The target is the 16S rRNA processing protein RimM from Bacteria, possibly a single domain of it, and the binder is a nanobody of 122 residues, numbered sequentially along the chain.

Target sequence: MSELEKDEFYNKDLIGCSVFSEESKCFGKIVRILETKSGALLEVYNNNTTYLIPLNKSFVMAININDKALVIKNLEKIASL

Starting nanobody: QVQLVESGGGLVQPGGSLRLSCAASGFTFSNSATGWYRQAPGKQRELVARFISSSFTRYADSVKGRFTISGDNAKNTVYLQMNSLKPEDTAVYYCNAERIDGGPYDPPVDYWGQGTQVTVSS

Folding the sequences together gives this model.
Amino acid sequence: MSELEKDEFYNKDLIGCSVFSEESKCFGKIVRILETKSGALLEVYNNNTTYLIPLNKSFVMAININDKALVIKNLEKIASL
Amino acid sequence: QVQLVESGGGLVQPGGSLRLSCAASGFTFSNSATGWYRQAPGKQRELVARFISSSFTRYADSVKGRFTISGDNAKNTVYLQMNSLKPEDTAVYYCNAERIDGGPYDPPVDYWGQGTQVTVSS
């Protein structure tokens, strides 16, 4: 059944992709994927801090593997925590 | 070395059209947020249009429906098609690219062109 998901990706393929805010601000790159029983967490480094962002539609607005880019919802709020 | 060069500005009557170009050297637009800002005399520089590769675009409210941003990866160029131009669109238009050039722990860097003048006048 993985052939029915050709426009999908393996989570490991996200490593090295750039993360952008809704305002198109470049935030950082995905340095690691943490697999948990609740799902995957994107580990993103920015300004000496590591952020964990759940890989789901509540947080991730867009993924383009070919352009190595992700758009994350509410990124400015997450970064201020 | 990274360089952004704008072209296509000029003088045009209200209701007219212009197409701005921004050619990049020293990098490709993948993994980047690229776009256009403008600055009128005595005003702050403001976002006009921006896109993240081919996946996500946004426009200032004042230009929605009139301006279209696009890219041509083969020419390493970003375009701004400006239709139905108004006097309030008069400004210097700057190309911008924001990206992380180095390793995954390096901070984002902004690159700016020198700007191209757009003047909309009767």
């Amino acid at each position: 059944m993985s052939e029915l998901e050709k426009d999908e990706f393996y989570n490991k393929d996200l490593i090295g992709c750039s993360v952008f805010s809704e305002e198109s601000k470049c935030f950082g790159k995905i340095v690691r994927i943490l697999e948990t029983k609740s799902g995957a967490l994107l580990e993103v480094y920015n300004n000496n801090t590591t952020y964990l962002i759940p890989l789901n539609k509540s947080f991730v607005m867009a993924i383009n593997i070919n352009d190595k880019a992700l758009v994350i919802k509410n990124l400015e709020k997450i970064a201020s925590l | 070395q990274v360089q952004l060069v704008e072209s296509g500005g000029g003088l045009v009557q209200p209701g007219g059209s212009l197409r701005l170009s921004c050619a990049a050297s020293g990098f490709t637009f993948s993994n980047s947020a690229t776009g256009w800002y403008r600055q009128a005399p005595g005003k702050q520089r403001e976002l006009v249009a921006r896109f993240i590769s081919s996946s996500f675009t946004r426009y200032a409210d004042s230009v929605k429906g009139r301006f279209t941003i696009s890219g041509d990866n083969a020419k390493n160029t970003v375009y701004l098609q400006m239709n139905s131009l108004k006097p309030e669109d008069t400004a210097v238009y700057y190309c911008n690219a924001e990206r992380i050039d180095g390793g995954p722990y390096d901070p984002p860097v902004d690159y700016w062109g020198q700007g191209t003048q757009v003047t909309v006048s009767s």

The site on RimM combines β-strands with a loop running from Glu22 to Cys26. It offers nonpolar surface at Phe20, Val31, Met61 and Val71, acidic side chains at Glu22, Glu23 and Asp67, and basic ones at Lys25, Lys29 and Lys68. The nanobody covers it with all three CDR loops. Asn31 and Ala33 come from CDR1, residues 50 to 58 from CDR2, and residues 98 to 108 from CDR3.

Structures and outcomes alike are computed: each verdict on binding rests on scoring the interface of a predicted structure, and nothing here is measured. Each mutant is built on the working design, which changes only when a mutant is predicted to improve on it.

### Mutant 1: p.Ile100Pro + p.Asp110Leu

In the starting design, CDR3 residue Ile100 lies against target residues Cys26, Gly28 and Lys29, while Asp110 makes only marginal contact with Lys25. The double mutant's modelled interaction gets weaker, so the starting nanobody remains the working design. Pro100 touches Ser18, Cys26 and Lys29 but not Gly28, and Leu110 has no lasting partner. Proline's rigid ring may fit less well here, though the pair cannot be separated.

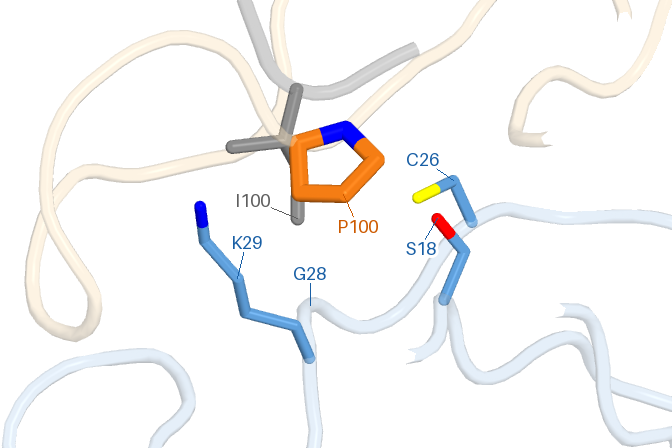
Close-up of p.Ile100Pro near target residues Ser18, Cys26, Gly28 and Lys29, with the old side chain gray, the new one orange and the target blue. These views use one predicted model apiece and draw its polar contacts as dashes; a bond that most other predictions lack is treated as absent in the text.

### Mutant 2: p.Glu98Phe

Glu98, also in CDR3, forms a salt bridge with target Lys25, hydrogen-bonds to the backbone of Cys26 and rests against both residues. With phenylalanine there, the mutant is far less likely to bind, by the model, and its placement on the target is no longer predicted with confidence. The likely reason is charge: phenylalanine cannot pair with Lys25.

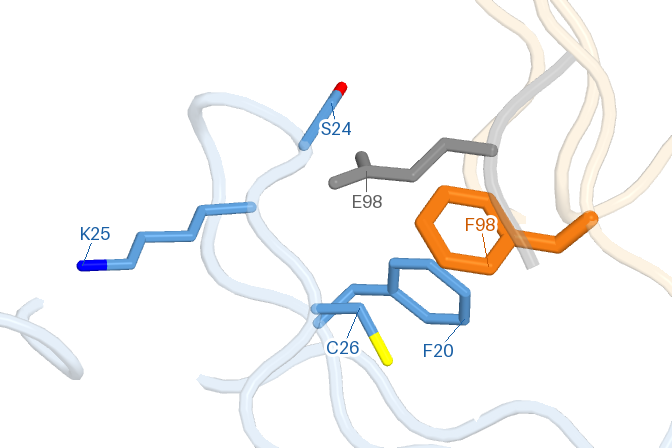
Close-up of p.Glu98Phe with target residues Phe20, Ser24, Lys25 and Cys26.

### Mutant 3: p.Ala33Arg + p.Glu98Asn

Here the Glu98 contacts are altered again, together with Ala33, a small CDR1 residue sitting on target Phe20. The modelled interaction gets much weaker, and no dependable arrangement emerges. Asparagine is polar but uncharged, so it cannot replace the salt bridge, and arginine is far bulkier than alanine. Either could contribute; the mutant does not say which.

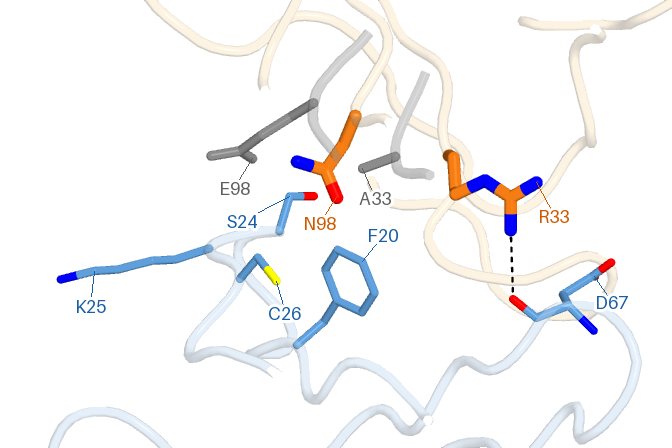
Close-up of p.Glu98Asn and p.Ala33Arg with target residues Phe20, Ser24, Lys25, Cys26 and Asp67.

### Mutant 4: p.Arg50Leu + p.Ile52Tyr

Both substitutions fall in CDR2. Arg50 packs against target Ser24 and hydrogen-bonds to its backbone; Ile52 nestles against Phe20 and Ser24. By the model, this mutant is much less likely to bind, and its pose is too uncertain to read contacts from. Leucine cannot make arginine's hydrogen bond and tyrosine is larger than isoleucine, so either change may be to blame.

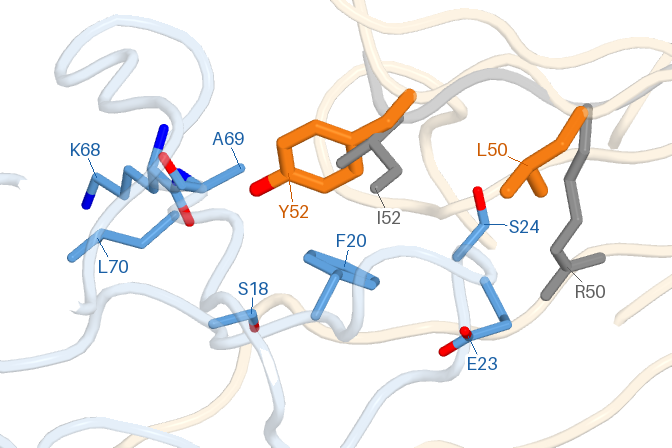
Close-up of p.Ile52Tyr and p.Arg50Leu, the mutant laid onto the earlier design's pose, with target residues Ser18, Phe20, Glu23, Ser24, Lys68, Ala69 and Leu70.

### Mutant 5: p.Asn31Val

Asn31 in CDR1 is well connected: its side chain hydrogen-bonds to both the backbone and side chain of target Ser18, its backbone pairs with that of Asp67, and it leans on Lys68. Valine makes the modelled interaction weaker. Only glancing contact with Ser18, Asp67 and Lys68 survives, probably because valine's side chain cannot hydrogen-bond.

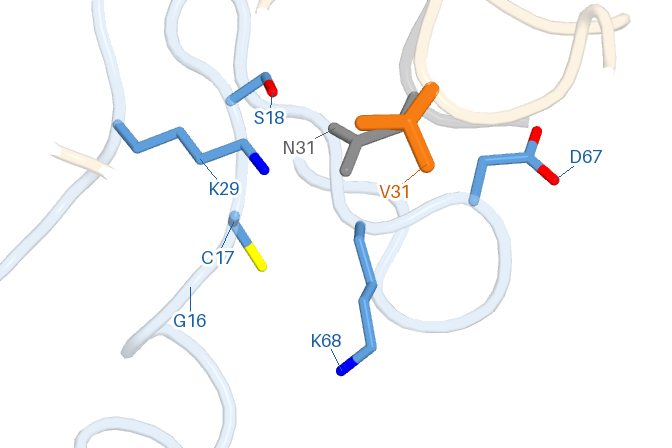
Close-up of p.Asn31Val with target residues Gly16, Cys17, Ser18, Lys29, Asp67 and Lys68.

### Mutant 6: p.Arg50Tyr + p.Ser55Ile

Arg50 again holds Ser24, and Ser55, further along CDR2, hydrogen-bonds to target Asn64. The predicted outcome is a much weaker interaction. Yet Tyr50 hydrogen-bonds to the backbone of Glu22 and touches Glu23 and Ser24, while Ile55 covers Ala62, Ile63, Asn64 and Ala69. Elsewhere, Asn31 loses its backbone pairing with Asp67 and Ile52 its contact with Ser24. These losses hardly account for so large a drop, and the two substitutions cannot be told apart.

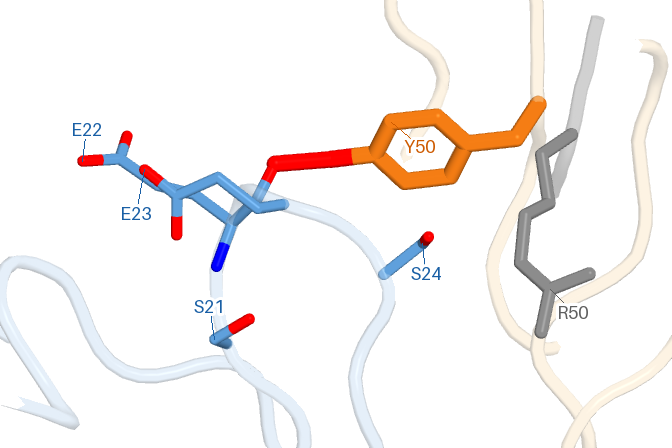
Close-up of p.Arg50Tyr with target residues Ser21, Glu22, Glu23 and Ser24.

### Mutant 7: p.Asn31Tyr + p.Ser53Tyr

Two tyrosines replace Asn31, with its Ser18, Asp67 and Lys68 contacts, and Ser53, a CDR2 residue resting on Asp67. The mutant is far less likely to bind, by the model, which finds no reliable pose. Two large aromatic rings may simply be too bulky for the space around Asp67, although their separate effects are unknown.

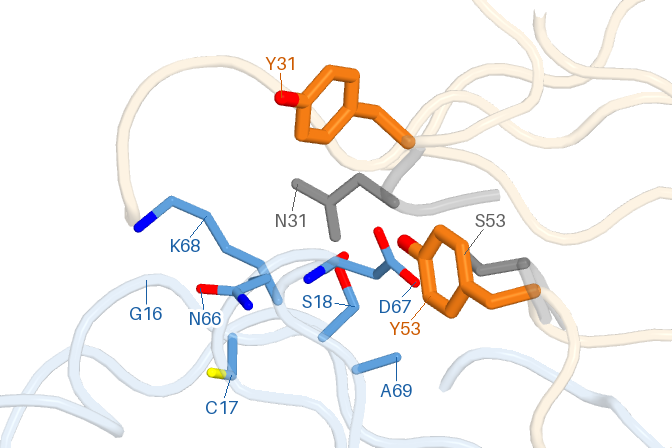
Close-up of p.Asn31Tyr and p.Ser53Tyr with target residues Gly16, Cys17, Ser18, Asn66, Asp67, Lys68 and Ala69.

### Mutant 8: p.Ile100Gln

This substitution returns to Ile100 and its contacts with Cys26, Gly28 and Lys29, now without a partner. The modelled interaction gets weaker, even though Gln100 gains hydrogen bonds with Lys29 through both its backbone and its side chain. Contact with Cys26 and Gly28 disappears, which suggests that the added polar bonds do not repay the lost nonpolar packing.

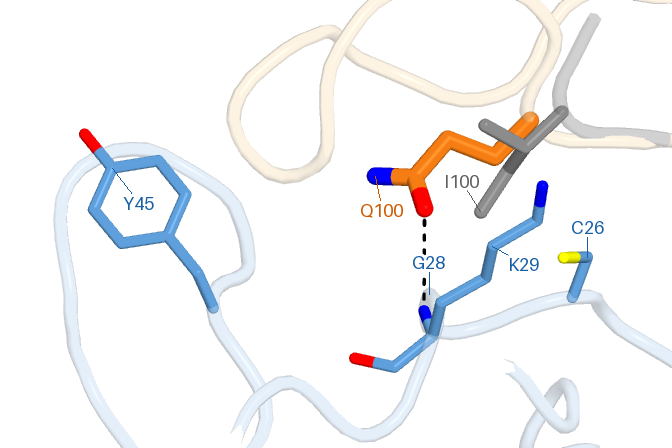
Close-up of p.Ile100Gln with target residues Cys26, Gly28, Lys29 and Tyr45.

### Mutant 9: p.Ser32Thr + p.Phe56Leu

Ser32 in CDR1 only grazes target Phe20, whereas Phe56 in CDR2 lies across Glu22, Met61 and Val71. Together the substitutions make the modelled interaction stronger, and both are carried forward. Thr32 still only grazes Phe20. Leu56 gives up Met61 but reaches Ser24, and new hydrogen bonds link Arg50 to Ser24, Ser53 to Asp67 and Ser54 to Asn64. Perhaps the smaller leucine lets neighboring residues settle closer, but the pair shares the credit.

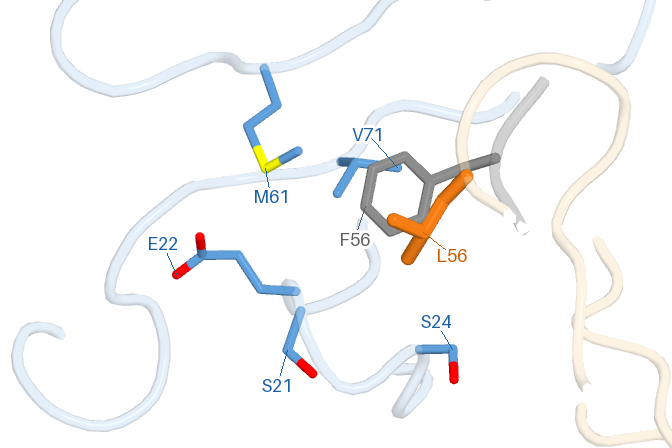
Close-up of p.Phe56Leu with target residues Ser21, Glu22, Ser24, Met61 and Val71.

### Mutant 10: p.Asn31Asp

In the new working design, Asn31 still bonds to Ser18, pairs with the Asp67 backbone and packs on Lys68. Aspartate leaves the predicted strength about the same, so it is not adopted. Asp31 swaps the Ser18 bonds for a salt bridge with Lys29 and keeps its other contacts. The charge pairing may roughly offset what is lost.

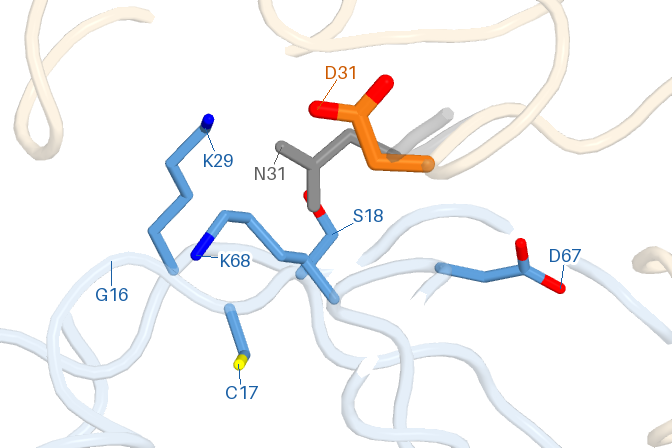
Close-up of p.Asn31Asp with target residues Gly16, Cys17, Ser18, Lys29, Asp67 and Lys68.

### Mutant 11: p.Ser55Ile

Ser55 now has only slight contact with Ala62, Asn64 and Val71. On its own, isoleucine here makes the mutant more likely to bind, by the model, and it joins the working design. Ile55 spreads over Ala62, Asn64, Ala69, Leu70 and Val71, a largely nonpolar patch that plausibly suits its greasy side chain better than serine's hydroxyl.

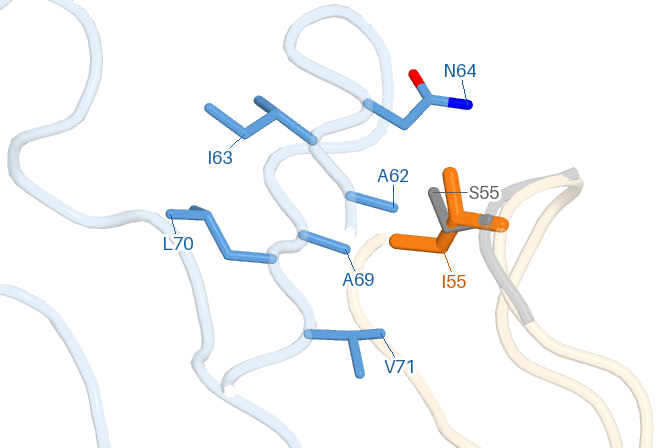
Close-up of p.Ser55Ile with target residues Ala62, Ile63, Asn64, Ala69, Leu70 and Val71.

### Mutant 12: p.Ile52Phe

Ile52, unchanged so far, bridges target Phe20 and Ser24. Phenylalanine makes the modelled interaction much weaker, with no placement the model can stand behind. As phenylalanine is also nonpolar, size is the likelier problem.

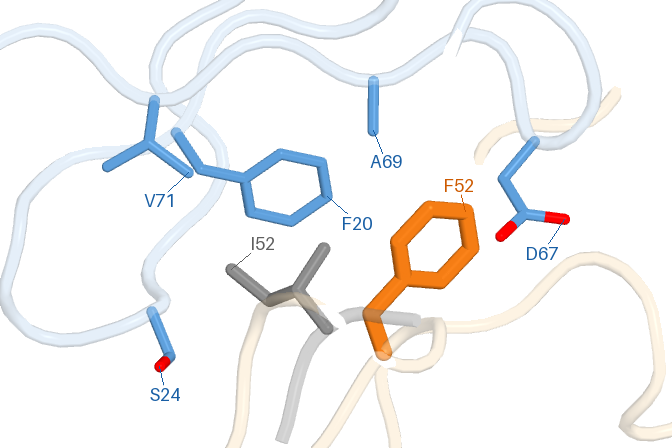
Close-up of p.Ile52Phe with target residues Phe20, Ser24, Asp67, Ala69 and Val71.

### Mutant 13: p.Ile55Tyr + p.Tyr105Phe

Ile55 covers its five-residue patch, and Tyr105 in CDR3 lies on target Val31 and Tyr45. This mutant is much less likely to bind, by the model. Phe105 keeps both partners, but Tyr55 retains only Ala62, and the bonds from Arg50 to Ser24 and from Ser54 to Asn64 vanish. The contacts point toward the bulkier, more polar Tyr55, without proving it.

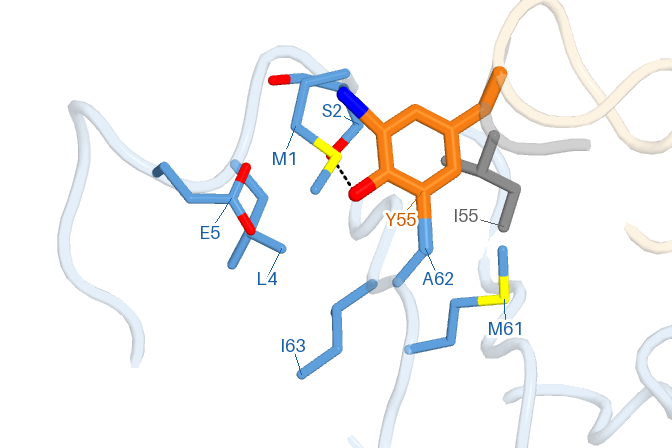
Close-up of p.Ile55Tyr with target residues Met1, Ser2, Leu4, Glu5, Met61, Ala62 and Ile63.

### Mutant 14: p.Ile100Leu

Leucine, an isomer of isoleucine, replaces Ile100 beside Cys26, Gly28 and Lys29. The modelled interaction nonetheless gets far weaker. Leu100 shifts to Phe20, Asn31 loses both Asp67 and Lys68, and Ser53 loses its bond to Asn64. Since greasiness barely changes, side-chain shape is the probable cause.

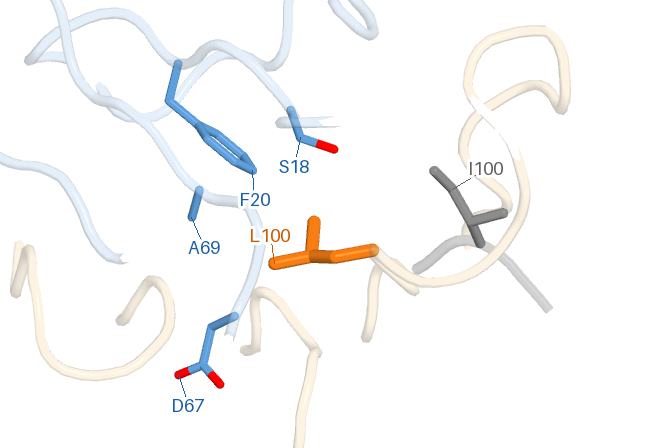
Close-up of p.Ile100Leu, the old binder laid onto the new pose, with target residues Ser18, Phe20, Asp67 and Ala69.

### Mutant 15: p.Ser53Asn + p.Tyr105Leu

Ser53 hydrogen-bonds to target Asn64 and Asp67, and Tyr105 holds Val31 and Tyr45. The paired substitutions yield a weaker predicted interaction. Asn53 largely preserves its contacts, bonding to Asn64 through its backbone, but Leu105 touches only Tyr45, and Pro104 also leaves Val31. Loss of the aromatic ring is a reasonable suspect, though not an isolated one.

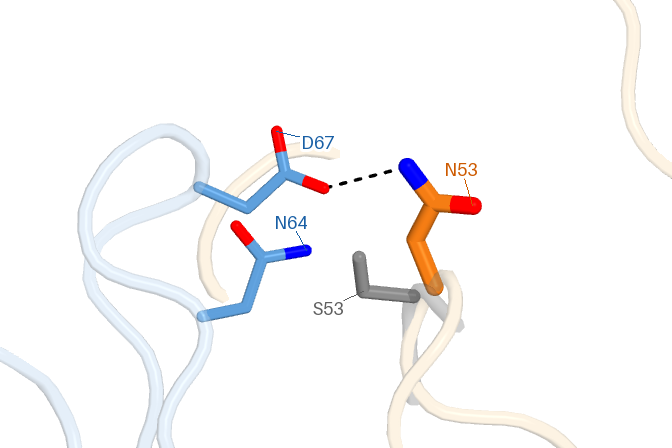
Close-up of p.Ser53Asn with target residues Asn64 and Asp67.

### Mutant 16: p.Ile55Tyr + p.Arg99Val

Tyrosine again replaces Ile55 on its nonpolar patch, this time alongside Arg99, a CDR3 residue that just brushes Cys26. Binding becomes much less likely, by the model, and the pose cannot be trusted. Tyrosine's size and hydroxyl may again suit the patch poorly, but a share for Val99 cannot be excluded.

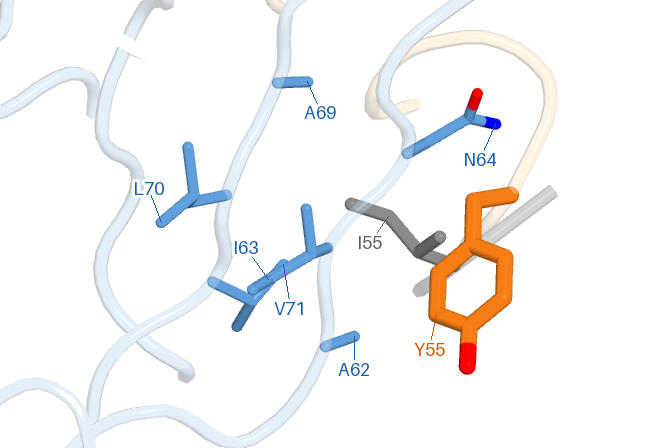
Close-up of p.Ile55Tyr with target residues Ala62, Ile63, Asn64, Ala69, Leu70 and Val71.

### Mutant 17: p.Asn31His + p.Arg99Ser

In the working design, Asn31 pairs with the Asp67 backbone and packs on Lys68; Arg99 remains peripheral. Replacing both leaves a much weaker modelled interaction and no settled pose. Histidine's larger ring may crowd Asn31's position, but with no contacts to inspect, the cause stays open.

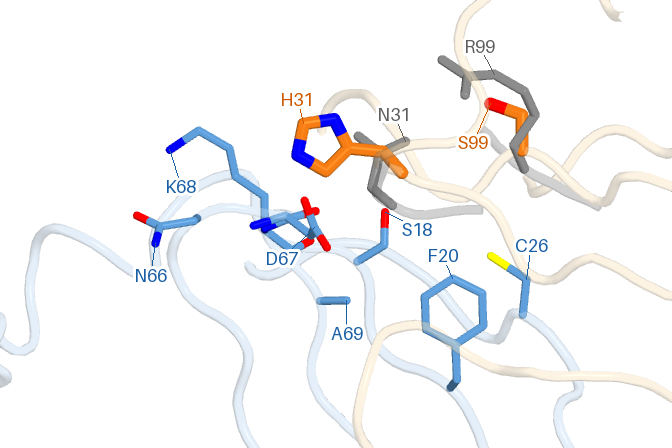
Close-up of p.Asn31His and p.Arg99Ser, the mutant laid onto the earlier design's pose, with target residues Ser18, Phe20, Cys26, Asn66, Asp67, Lys68 and Ala69.

### Mutant 18: p.Glu98Leu

Glu98 still has its salt bridge to Lys25 and its bond to the Cys26 backbone. With leucine, the mutant is far less likely to bind, by the model. Leu98 sits on Phe20 and Cys26, and Ile100 adds Ser18, yet Asn31 loses Asp67 and Lys68. The missing negative charge beside Lys25 is the simplest explanation.

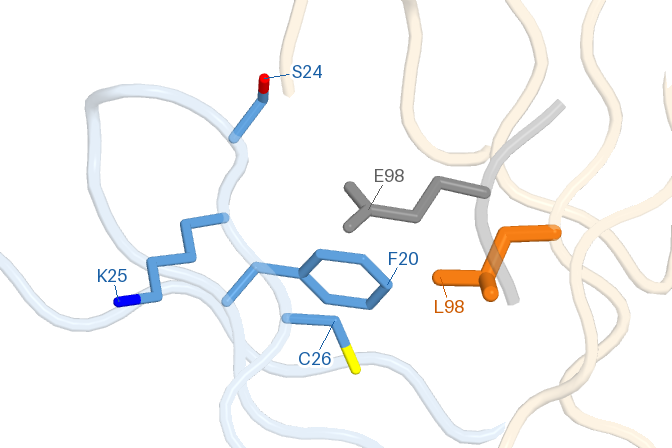
Close-up of p.Glu98Leu with target residues Phe20, Ser24, Lys25 and Cys26.

### Mutant 19: p.Asn31Thr + p.Tyr105Met

The substitutions affect Asn31, on Asp67 and Lys68, and Tyr105, on Val31 and Tyr45. The modelled interaction gets much weaker. Thr31 merely skims Asp67, Met105 keeps Tyr45 alone, and Ser30 drops away from Asp67. Both ends of the interface thin out, so the blame may be shared.

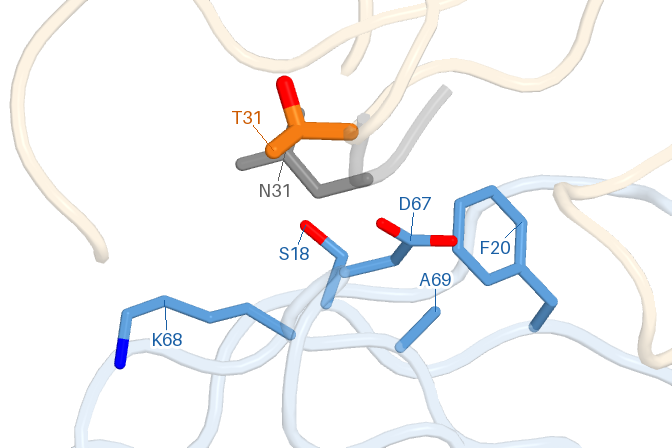
Close-up of p.Asn31Thr with target residues Ser18, Phe20, Asp67, Lys68 and Ala69.

The best design overall is therefore the starting nanobody with p.Ser32Thr + p.Phe56Leu + p.Ser55Ile. It is predicted to bind better than the start, with moderate confidence in its modelled interface.

Final nanobody: QVQLVESGGGLVQPGGSLRLSCAASGFTFSNTATGWYRQAPGKQRELVARFISSILTRYADSVKGRFTISGDNAKNTVYLQMNSLKPEDTAVYYCNAERIDGGPYDPPVDYWGQGTQVTVSS

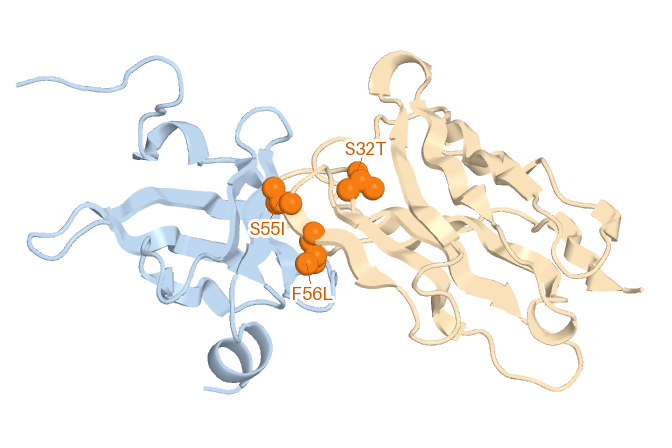
The whole final complex, with the target pale blue, the binder pale orange and the side chains that differ from the start shown as orange spheres.

### What this target wants from a binder

The predictions favor a negative charge at binder position 98, facing Lys25: phenylalanine and leucine each fail there alone, and asparagine fails in company. Position 100 favors isoleucine itself. Proline, glutamine and leucine all lose contact with Gly28, though proline was tested only in a pair.

In CDR2, position 55 favors a compact nonpolar side chain over Ala62, Ala69, Leu70 and Val71; tyrosine does badly there in two pairs. Position 52 favors isoleucine over larger aromatics, most clearly phenylalanine. Leucine at 56 looks favorable, but only alongside Thr32. Arg50 seems worth keeping for its hold on Ser24, although its replacements were never tested alone.

At position 31, a small polar or acidic side chain is favored: asparagine and aspartate are predicted to perform alike, and valine does worse. Threonine, tyrosine and histidine appear only in losing pairs, so small size and polarity may not be enough. Tyrosine at 105, against Val31 and Tyr45, is likewise best kept, with the same reservation. Above all, the predictions advise against giving up the charge at 98 or adding bulk at 52, and against assuming that extra contacts or hydrogen bonds mean stronger binding.